# Mutating an antibody Fv against a DUF982 domain-containing protein

The target is a DUF982 domain-containing protein from Rhizobiaceae.

Target sequence: MLAEVYFSVPMIVSFPNGLTRTFESLHDTLDFLENEWPLRHGERYQRACRKCRAALCKQTPVAVAREAFIAACLEAGLPVEAMPPAWHRSGTSSPPRMSA

Starting Fv, numbered sequentially along each chain: VH: QITLKESGPTLVKPTQTLTLTCTVSGFSLTSSAVNWIRQPPGKALEWLGVIAIEGYAWYNAAFMSRLTITKDNSKNQVVLTMNNMDPVDTATYYCARDNGRSSLVLFAYWGQGTLVTVSS VL: DIQMTQSPSSLSASVGDRVTITCKASQDIDKYLAWYQQKPGKAPKLLIYDATNRLTGVPDRFSGSGYGTDFTFTISSLQPEDIATYFCQQLNKLPVTFGQGTKLEIK

Predicted structure:
């Protein structure tokens, strides 16, 4: 069983019914591709699946898998945005922390 | 014994909102997606959208501005809401499920359908 | 959106005849085409997926072929119970789209 592999910059995907989902790890991303995706044979979809699996096995960089997933989302018409950078310091002692 | 059944009003007036409920049995909404498809009289079927296992919905862009698909897993219900109905929206409305092994949008199980007429 | 054009729009044939219906996609859909049968007043029934794969319980006289943009549905020996409208569906790209159907009648 492979360890959870986190993105340094999580992806936020928006769906037509107003829900959003934040993808923080390769395992979460692959689970979504395998269970929630309506068409499981598109070129960008299949590449995303292959690259996520390869990255879990350390055969491909995590960044390549991340970009392959973004490409599949864009092909499907789903907006993708990177999680915003750490909050601008405004006199408070702590900016938010993000997983990497 | 997988079944789907559409229920709701059969007559709506133009500009009104249509709400249809698909009640399912023989399977769980936590393990299968449900689609809405309609068929205007004498015309081709039109795919409206699908709601997947975790509640993320995917819509046909042609209907996206006035379409909402939601579900309640504990009630075995999937709900279609379509705003601003027009006489061209007169159709038989179906809910449908895939075969569990293919695309979510290959329709192996269908409800009987309900005819919705939009007229003044 | 991918347009699906069927021909003919209607067809009359005799029992025992070989019936052929075609479906053309406006762009390449690989093998991702399904065929449905719909009898009057009933929900559609899925017969064939991935262009050629019959569902369990579908009689052997029904078959499909094709790849890319040109697809064919065949009934090898027409039976009286095959009176229905037949239509294709592409599943390559959302929104999935349907042909307008071919109405099949017995002479």
């Amino acid at each position: 069983m492979l360890a959870e592999v986190y993105f340094s910059v999580p992806m936020i995907v928006s769906f037509p019914n107003g829900l959003t989902r934040t993808f923080e790890s390769l395992h979460d991303t692959l689970d979504f591709l395998e269970n929630e995706w309506p068409l499981r044979h598109g070129e960008r979809y299949q590449r995303a699946c292959r690259k996520c699996r390869a990255a879990l096995c350390k055969q491909t960089p995590v960044a390549v898998a991340r970009e392959a997933f973004i490409a599949a989302c864009l092909e499907a018409g789903l907006p993708v945005e990177a999680m915003p950078p750490a909050w601008h310091r405004s006199g408070t002692s702590s900016p938010p922390r993000m997983s990497a | 014994q997988i079944t789907l059944k559409e229920s709701g009003p059969t007559l709506v007036k133009p500009t009104q909102t249509l709400t249809l409920t698909c009640t399912v049995s023989g399977f769980s909404l936590t393990s299968s997606a449900v689609n809405w498809i309609r068929q205007p009289p004498g015309k081709a079927l039109e795919w409206l959208g699908v709601i997947a296992i975790e509640g993320y919905a995917w819509y046909n862009a042609a209907f996206m501005s006035r379409l909402t698909i939601t579900k309640d897993n504990s009630k075995n219900q999937v709900v279609l809401t379509m705003n601003n109905m027009d006489p061209v929206d007169t159709a038989t409305y179906y809910c449908a499920r895939d075969n569990g092994r293919s695309s979510l949008v290959l329709f192996a199980y269908w409800g009987q359908g309900t005819l919705v007429t939009v007229s003044s | 959106d991918i347009q699906m054009t069927q021909s003919p729009s209607s067809l009359s044939a005799s029992v025992g005849d070989r019936v052929t219906i075609t479906c053309k996609a406006s762009q390449d859909i690989d093998k991702y085409l399904a065929w449905y049968q719909q009898k009057p007043g009933k929900a559609p029934k899925l017969l064939i997926y991935d262009a050629t794969n019959r569902l369990t319980g579908v009689p052997d006289r029904f078959s499909g072929s094709g790849y890319g943009t040109d697809f064919t549905f065949t009934i090898s020996s027409l039976q009286p119970e095959d009176i229905a409208t037949y239509f294709c569906q592409q599943l390559n790209k959302l929104p999935v789209t349907f042909g307008q159907g071919t109405k099949l009648e017995i002479k």

All structures and effects on binding described here are computed predictions, presumably reasonable but not measured.

## Step 1

With heavy E54→H, Y56→L and A57→Q, the binder is expected to bind less tightly than the starting design, which remains the reference. Heavy H54 trades a salt bridge with target R21 for a hydrogen bond to target D31. The smaller heavy L56 keeps target F15 and F32 but no longer reaches L19 or R21, and heavy positions 55 and 57 both release target N17. The heavy CDR2 loop thus seems to loosen at several points.

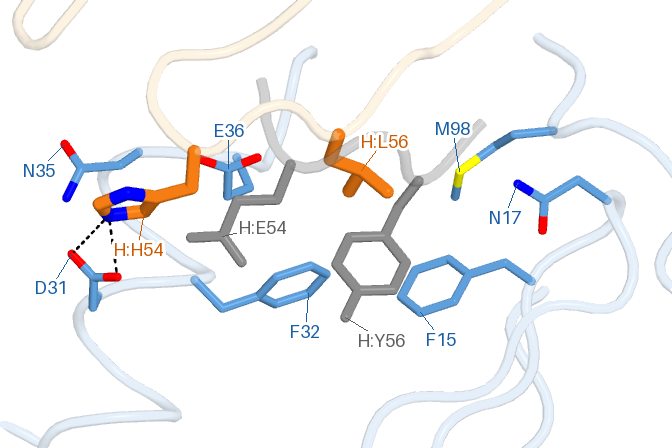
Heavy Y56→L and E54→H near target F15, D31, F32 and E36, with old side chains gray, new ones orange and target residues blue. The close-ups each come from a single predicted structure, whose polar contacts are dashed; the discussion ignores those that don't recur across predictions.

## Step 2

All told, the heavy A52→R, G55→K and A57→V variant is predicted to bind the target more weakly. Heavy R52 gains a hydrogen bond to the backbone of target N35 but brings its positive charge close to target R40. Heavy K55 and V57 preserve their positions' contacts with target N17, so repulsion or crowding at heavy 52 is a plausible cause.

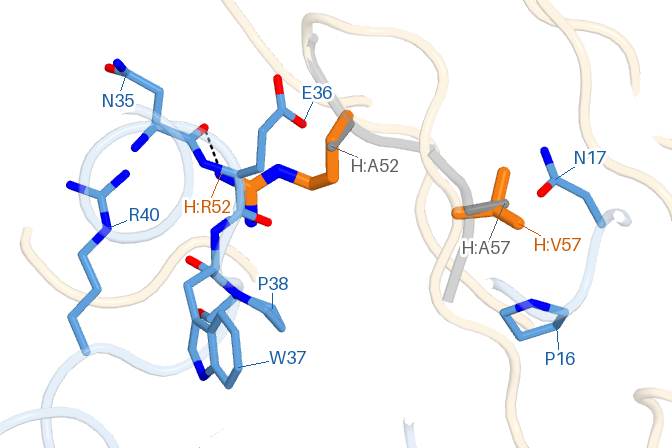
Heavy A52→R and A57→V with target N17, N35, E36 and R40.

## Step 3

The binder carrying heavy I53→K and light L91→D is modelled as binding more strongly than the reference. Heavy K53 keeps the backbone hydrogen bond to target E36. Light D91, in CDR3, keeps its backbone bond to target H41 and adds a side-chain hydrogen bond that leucine cannot make, which may explain the gain. Both mutations are carried forward.

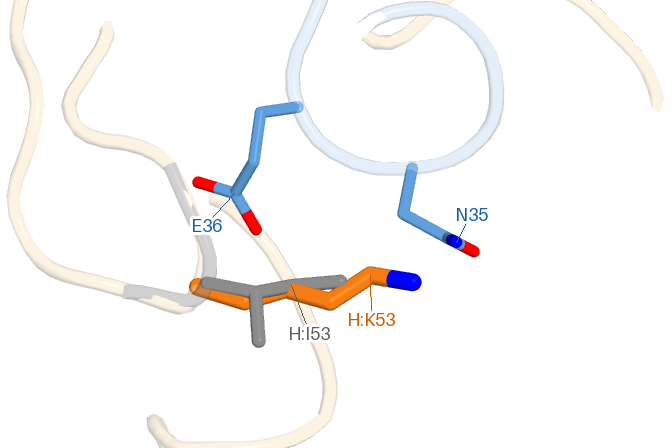
Heavy I53→K beside target N35 and E36.

## Step 4

For binding to the target, light Y32→N with D91→T is computed to be unfavorable. Light N32, in CDR1, still lies against target H41 and now hydrogen-bonds to it, but light T91 loses its bonds to that histidine and only grazes it. A small amide apparently cannot make up for losing both the ring and the carboxylate.

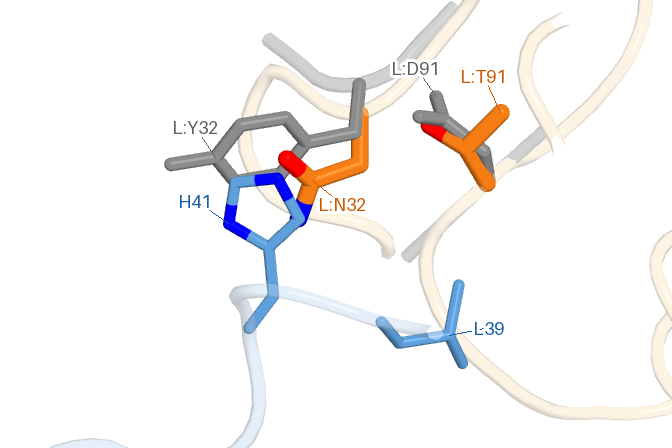
Light D91→T and Y32→N with target L39 and H41.

## Step 5

Against the reference, heavy G55→V and Y59→D are predicted to make a far poorer binder. Heavy V55 loses the backbone hydrogen bond to target N17, and heavy D59 and A57 also lose touch with that asparagine. Branched valine may resist a loop shape that glycine allows, while aspartate lacks tyrosine's broad packing surface.

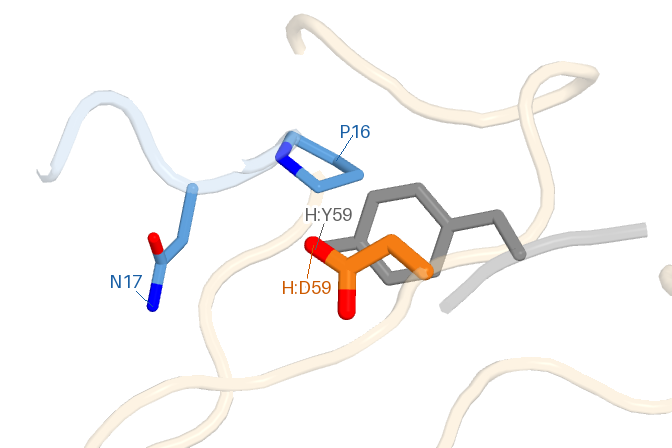
Heavy Y59→D beside target P16 and N17.

## Step 6

With heavy E54→R and S102→G, the binder is expected to bind less tightly. Reversing the charge at heavy 54 moves its salt bridge from target R21 to target D31. The loop seems to shift at a cost, since heavy K53 and G55 lose their backbone bonds to target E36 and N17, although other bonds to E36 form. Heavy 102 only brushes target R40, before and after.

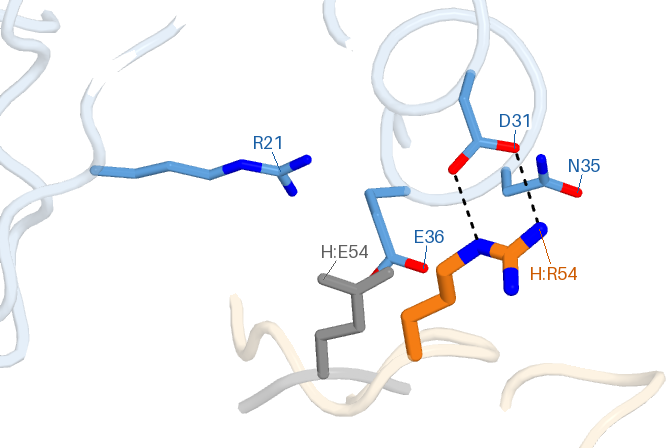
Heavy E54→R among target R21, D31, N35 and E36.

## Step 7

Overall, the heavy A57→T, S103→N and L104→F variant is predicted to bind more strongly, and it becomes the reference. Heavy T57 adds hydrogen bonds to the backbone and side chain of target N17, where alanine only packs. In CDR3, heavy F104 keeps the contacts with target W37 and P38 and extends to E36, while heavy N103 eases away from target L39. The new hydroxyl and ring may each contribute.

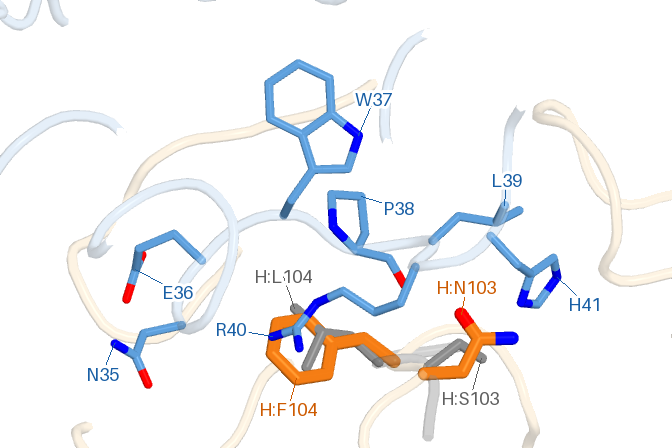
Heavy L104→F and S103→N along target residues N35 to H41.

## Step 8

The computed effect of heavy K53→S with light Y32→L is much weaker binding than the reference. Heavy S53 turns a glancing contact with target E36 into a hydrogen bond, light L32 still rests on target H41, and heavy E54 nears the like-charged target D31. These contacts do not explain so large a loss, though leucine may be a poor substitute for a ring against histidine.

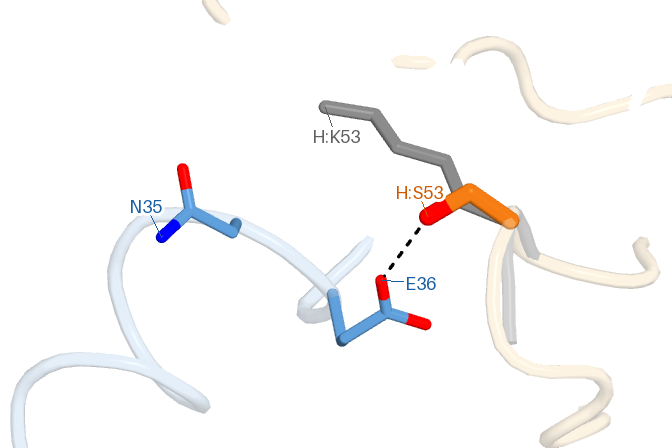
Heavy K53→S beside target N35 and E36.

## Step 9

Heavy E54→K, G55→L and Y56→M are predicted to be strongly unfavorable for binding. Heavy K54 pairs with target D31 instead of R21, and heavy M56 gives up target L19 and R21. Heavy L55 and T57 lose the hydrogen bonds to target N17. As in step 1, the loop appears to slide toward target N35 and E36, where new contacts fail to compensate.

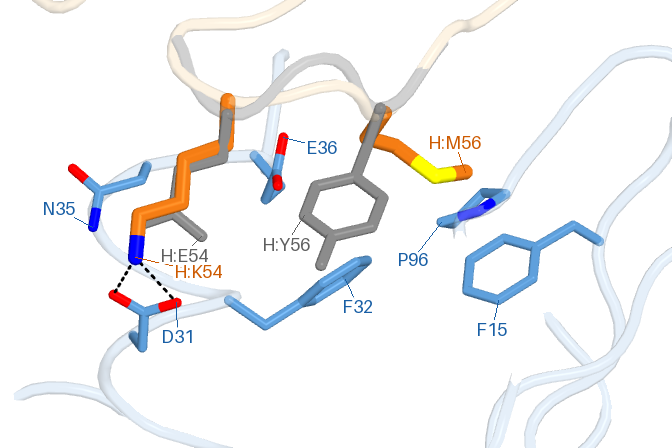
Heavy Y56→M and E54→K with target F15, D31, F32 and E36, the old binder laid onto the new pose.

## Step 10

Relative to the reference, heavy V50→M and N103→K with light Y32→R are predicted to give a much poorer binder. Heavy M50 still meets target P38, heavy K103 settles against target R40, and light R32 adds a hydrogen bond to target H41. Heavy F104 leaves target E36, W37 and P38. The cause is unclear, but the lost tyrosine ring and the added positive charge near target R40 are candidates.

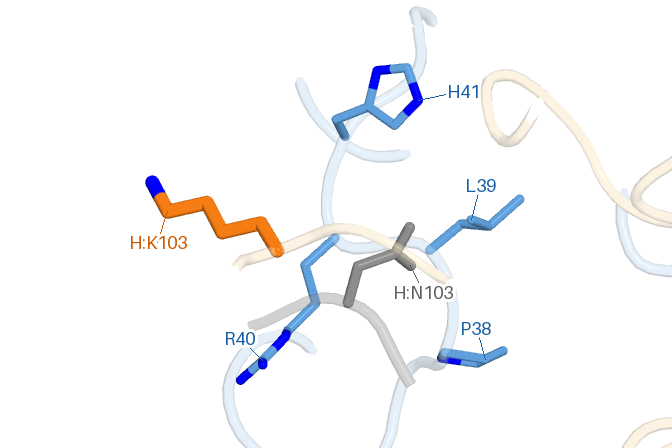
Heavy N103→K with target P38, L39, R40 and H41.

## Step 11

With heavy Y56→R and F104→Y, the binder is expected to bind far less tightly. It cannot be placed reliably on the target, so its contacts are unknown. In the reference, heavy Y56 lies against target F15, L19, F32 and R21, a mostly hydrophobic patch with a positive charge that probably suits arginine badly. The hydroxyl added at heavy 104, near target P38 in the reference, may also matter.

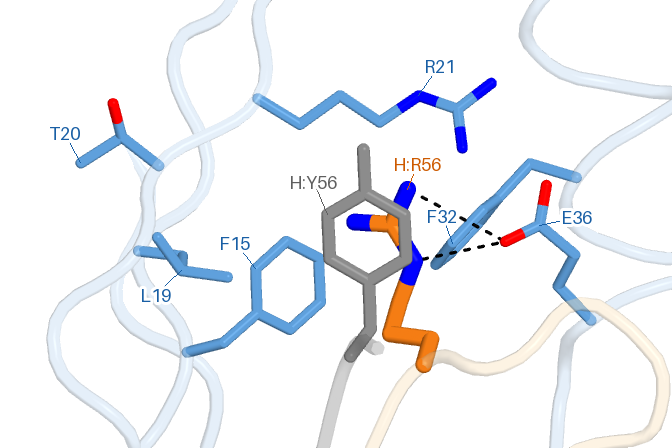
Heavy Y56→R with target F15, L19, R21 and F32.

## Step 12

Taken together, heavy A52→G and E54→D with light L94→V are modelled as weakening binding. Heavy G52 lacks the methyl group that touches target E36. Heavy D54 loses the salt bridge to target R21 and the backbone bond to target E36, yet stays near the latter's negative charge. Light V94 retains target L39. Aspartate is probably too short to stand in for glutamate here.

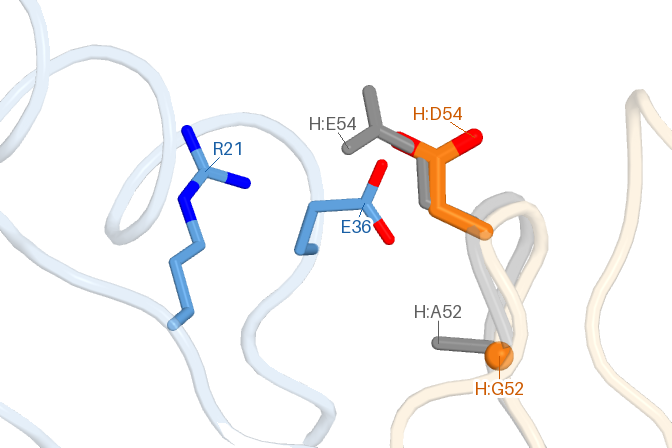
Heavy E54→D and A52→G with target R21 and E36.

## Step 13

The binder carrying heavy K53→L and R101→K is computed to bind more strongly than the reference, and both mutations are kept. Heavy L53 restores a backbone hydrogen bond to target E36, which the lysine by now only skims. Heavy 101 makes no lasting contact as either residue. Heavy F104 moves from target E36, W37 and P38 to L39, R40 and H41. The contacts do not settle which change helps.

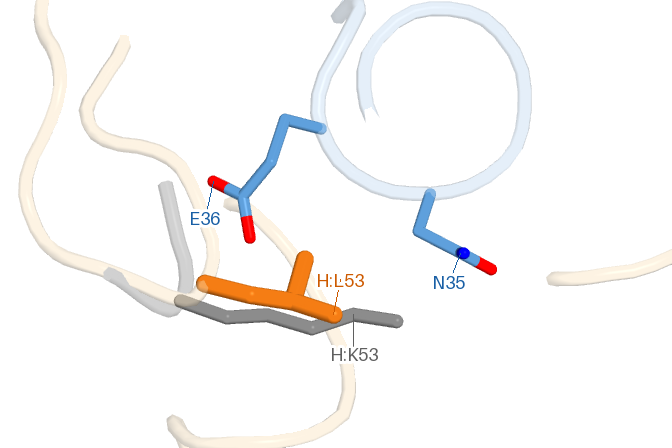
Heavy K53→L beside target N35 and E36.

## Step 14

For heavy A52→Y with light Y32→R and N92→L, the predicted effect on binding is highly unfavorable. No dependable pose emerges. Tyrosine may be too bulky where heavy A52 meets target E36, and arginine removes the light Y32 side chain that rests on target H41 and now bonds to target Q46. Light N92 has only marginal contacts to lose.

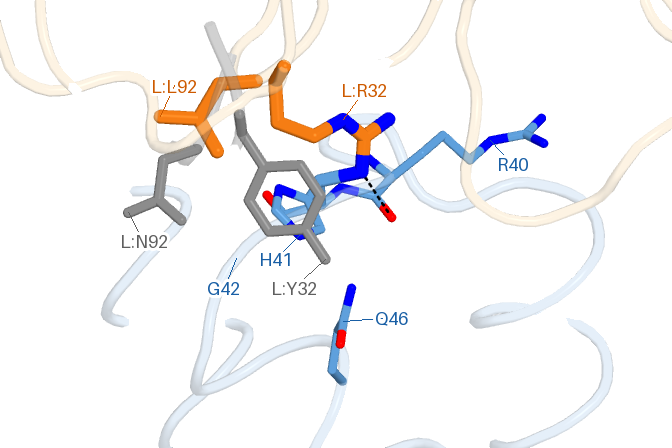
Light Y32→R and N92→L with target R40, H41, G42 and Q46.

## Step 15

Against the reference, heavy E54→H and W58→V are predicted to leave a far poorer binder, again with an uncertain position on the target. Histidine removes the acid that pairs with target R21. Valine probably cannot cover the hydrophobic surface that heavy W58 spans across target F15, F32, W37, P38 and L78.

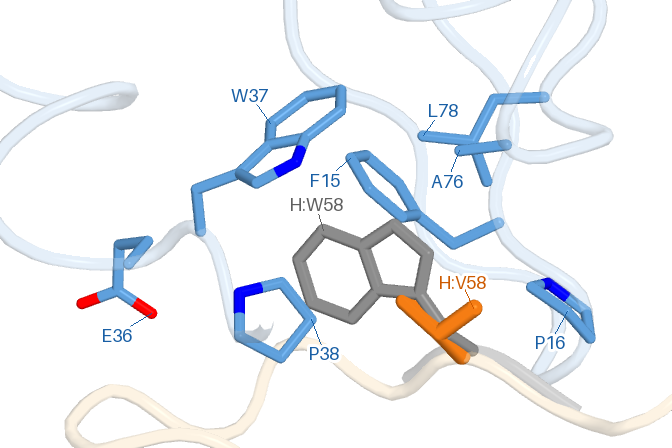
Heavy W58→V with target F15, W37, P38 and L78, the variant laid onto the earlier design's pose.

## The final design

The best design is that of step 13, predicted to bind far better than the start, with a confidently modelled interface. It carries heavy I53→L, A57→T, R101→K, S103→N and L104→F, and light L91→D.

Final sequence: VH: QITLKESGPTLVKPTQTLTLTCTVSGFSLTSSAVNWIRQPPGKALEWLGVIALEGYTWYNAAFMSRLTITKDNSKNQVVLTMNNMDPVDTATYYCARDNGKSNFVLFAYWGQGTLVTVSS VL: DIQMTQSPSSLSASVGDRVTITCKASQDIDKYLAWYQQKPGKAPKLLIYDATNRLTGVPDRFSGSGYGTDFTFTISSLQPEDIATYFCQQDNKLPVTFGQGTKLEIK

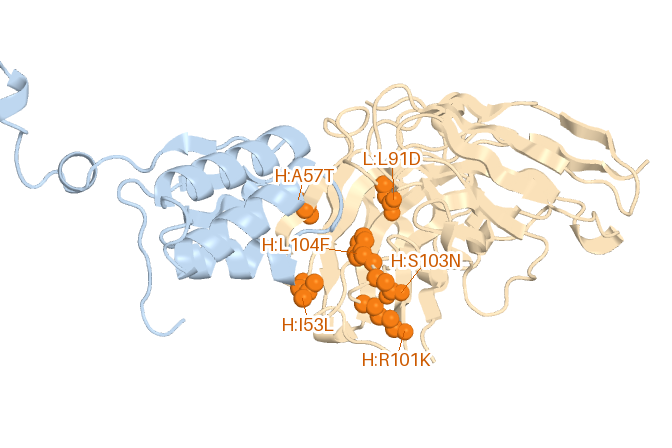
The final complex, with the target pale blue, the binder pale orange and side chains that differ from the start as orange spheres.

## What the predictions favor

Because every step combines mutations, preferences at single positions are inferences. Heavy CDR2 carries much of the interface. The predictions favor large aromatics at heavy 56 and 58 over the hydrophobic patch around target F15 and F32, and glutamate at heavy 54 to reach target R21. They also favor glycine at heavy 55 and threonine at heavy 57 to hydrogen-bond target N17, with alanine at heavy 52 and leucine at heavy 53 beside target E36.

Along target L39 to H41, the favored arrangement is phenylalanine at heavy 104, tyrosine at light 32 and aspartate at light 91.

The predictions disfavor shortening the acid or reversing the charge at heavy 54, resizing heavy 52, adding a side chain at heavy 55, and removing the rings at heavy 56, 58 and 59 or light 32. A new hydrogen bond or salt bridge rarely appears to pay for disturbing these contacts.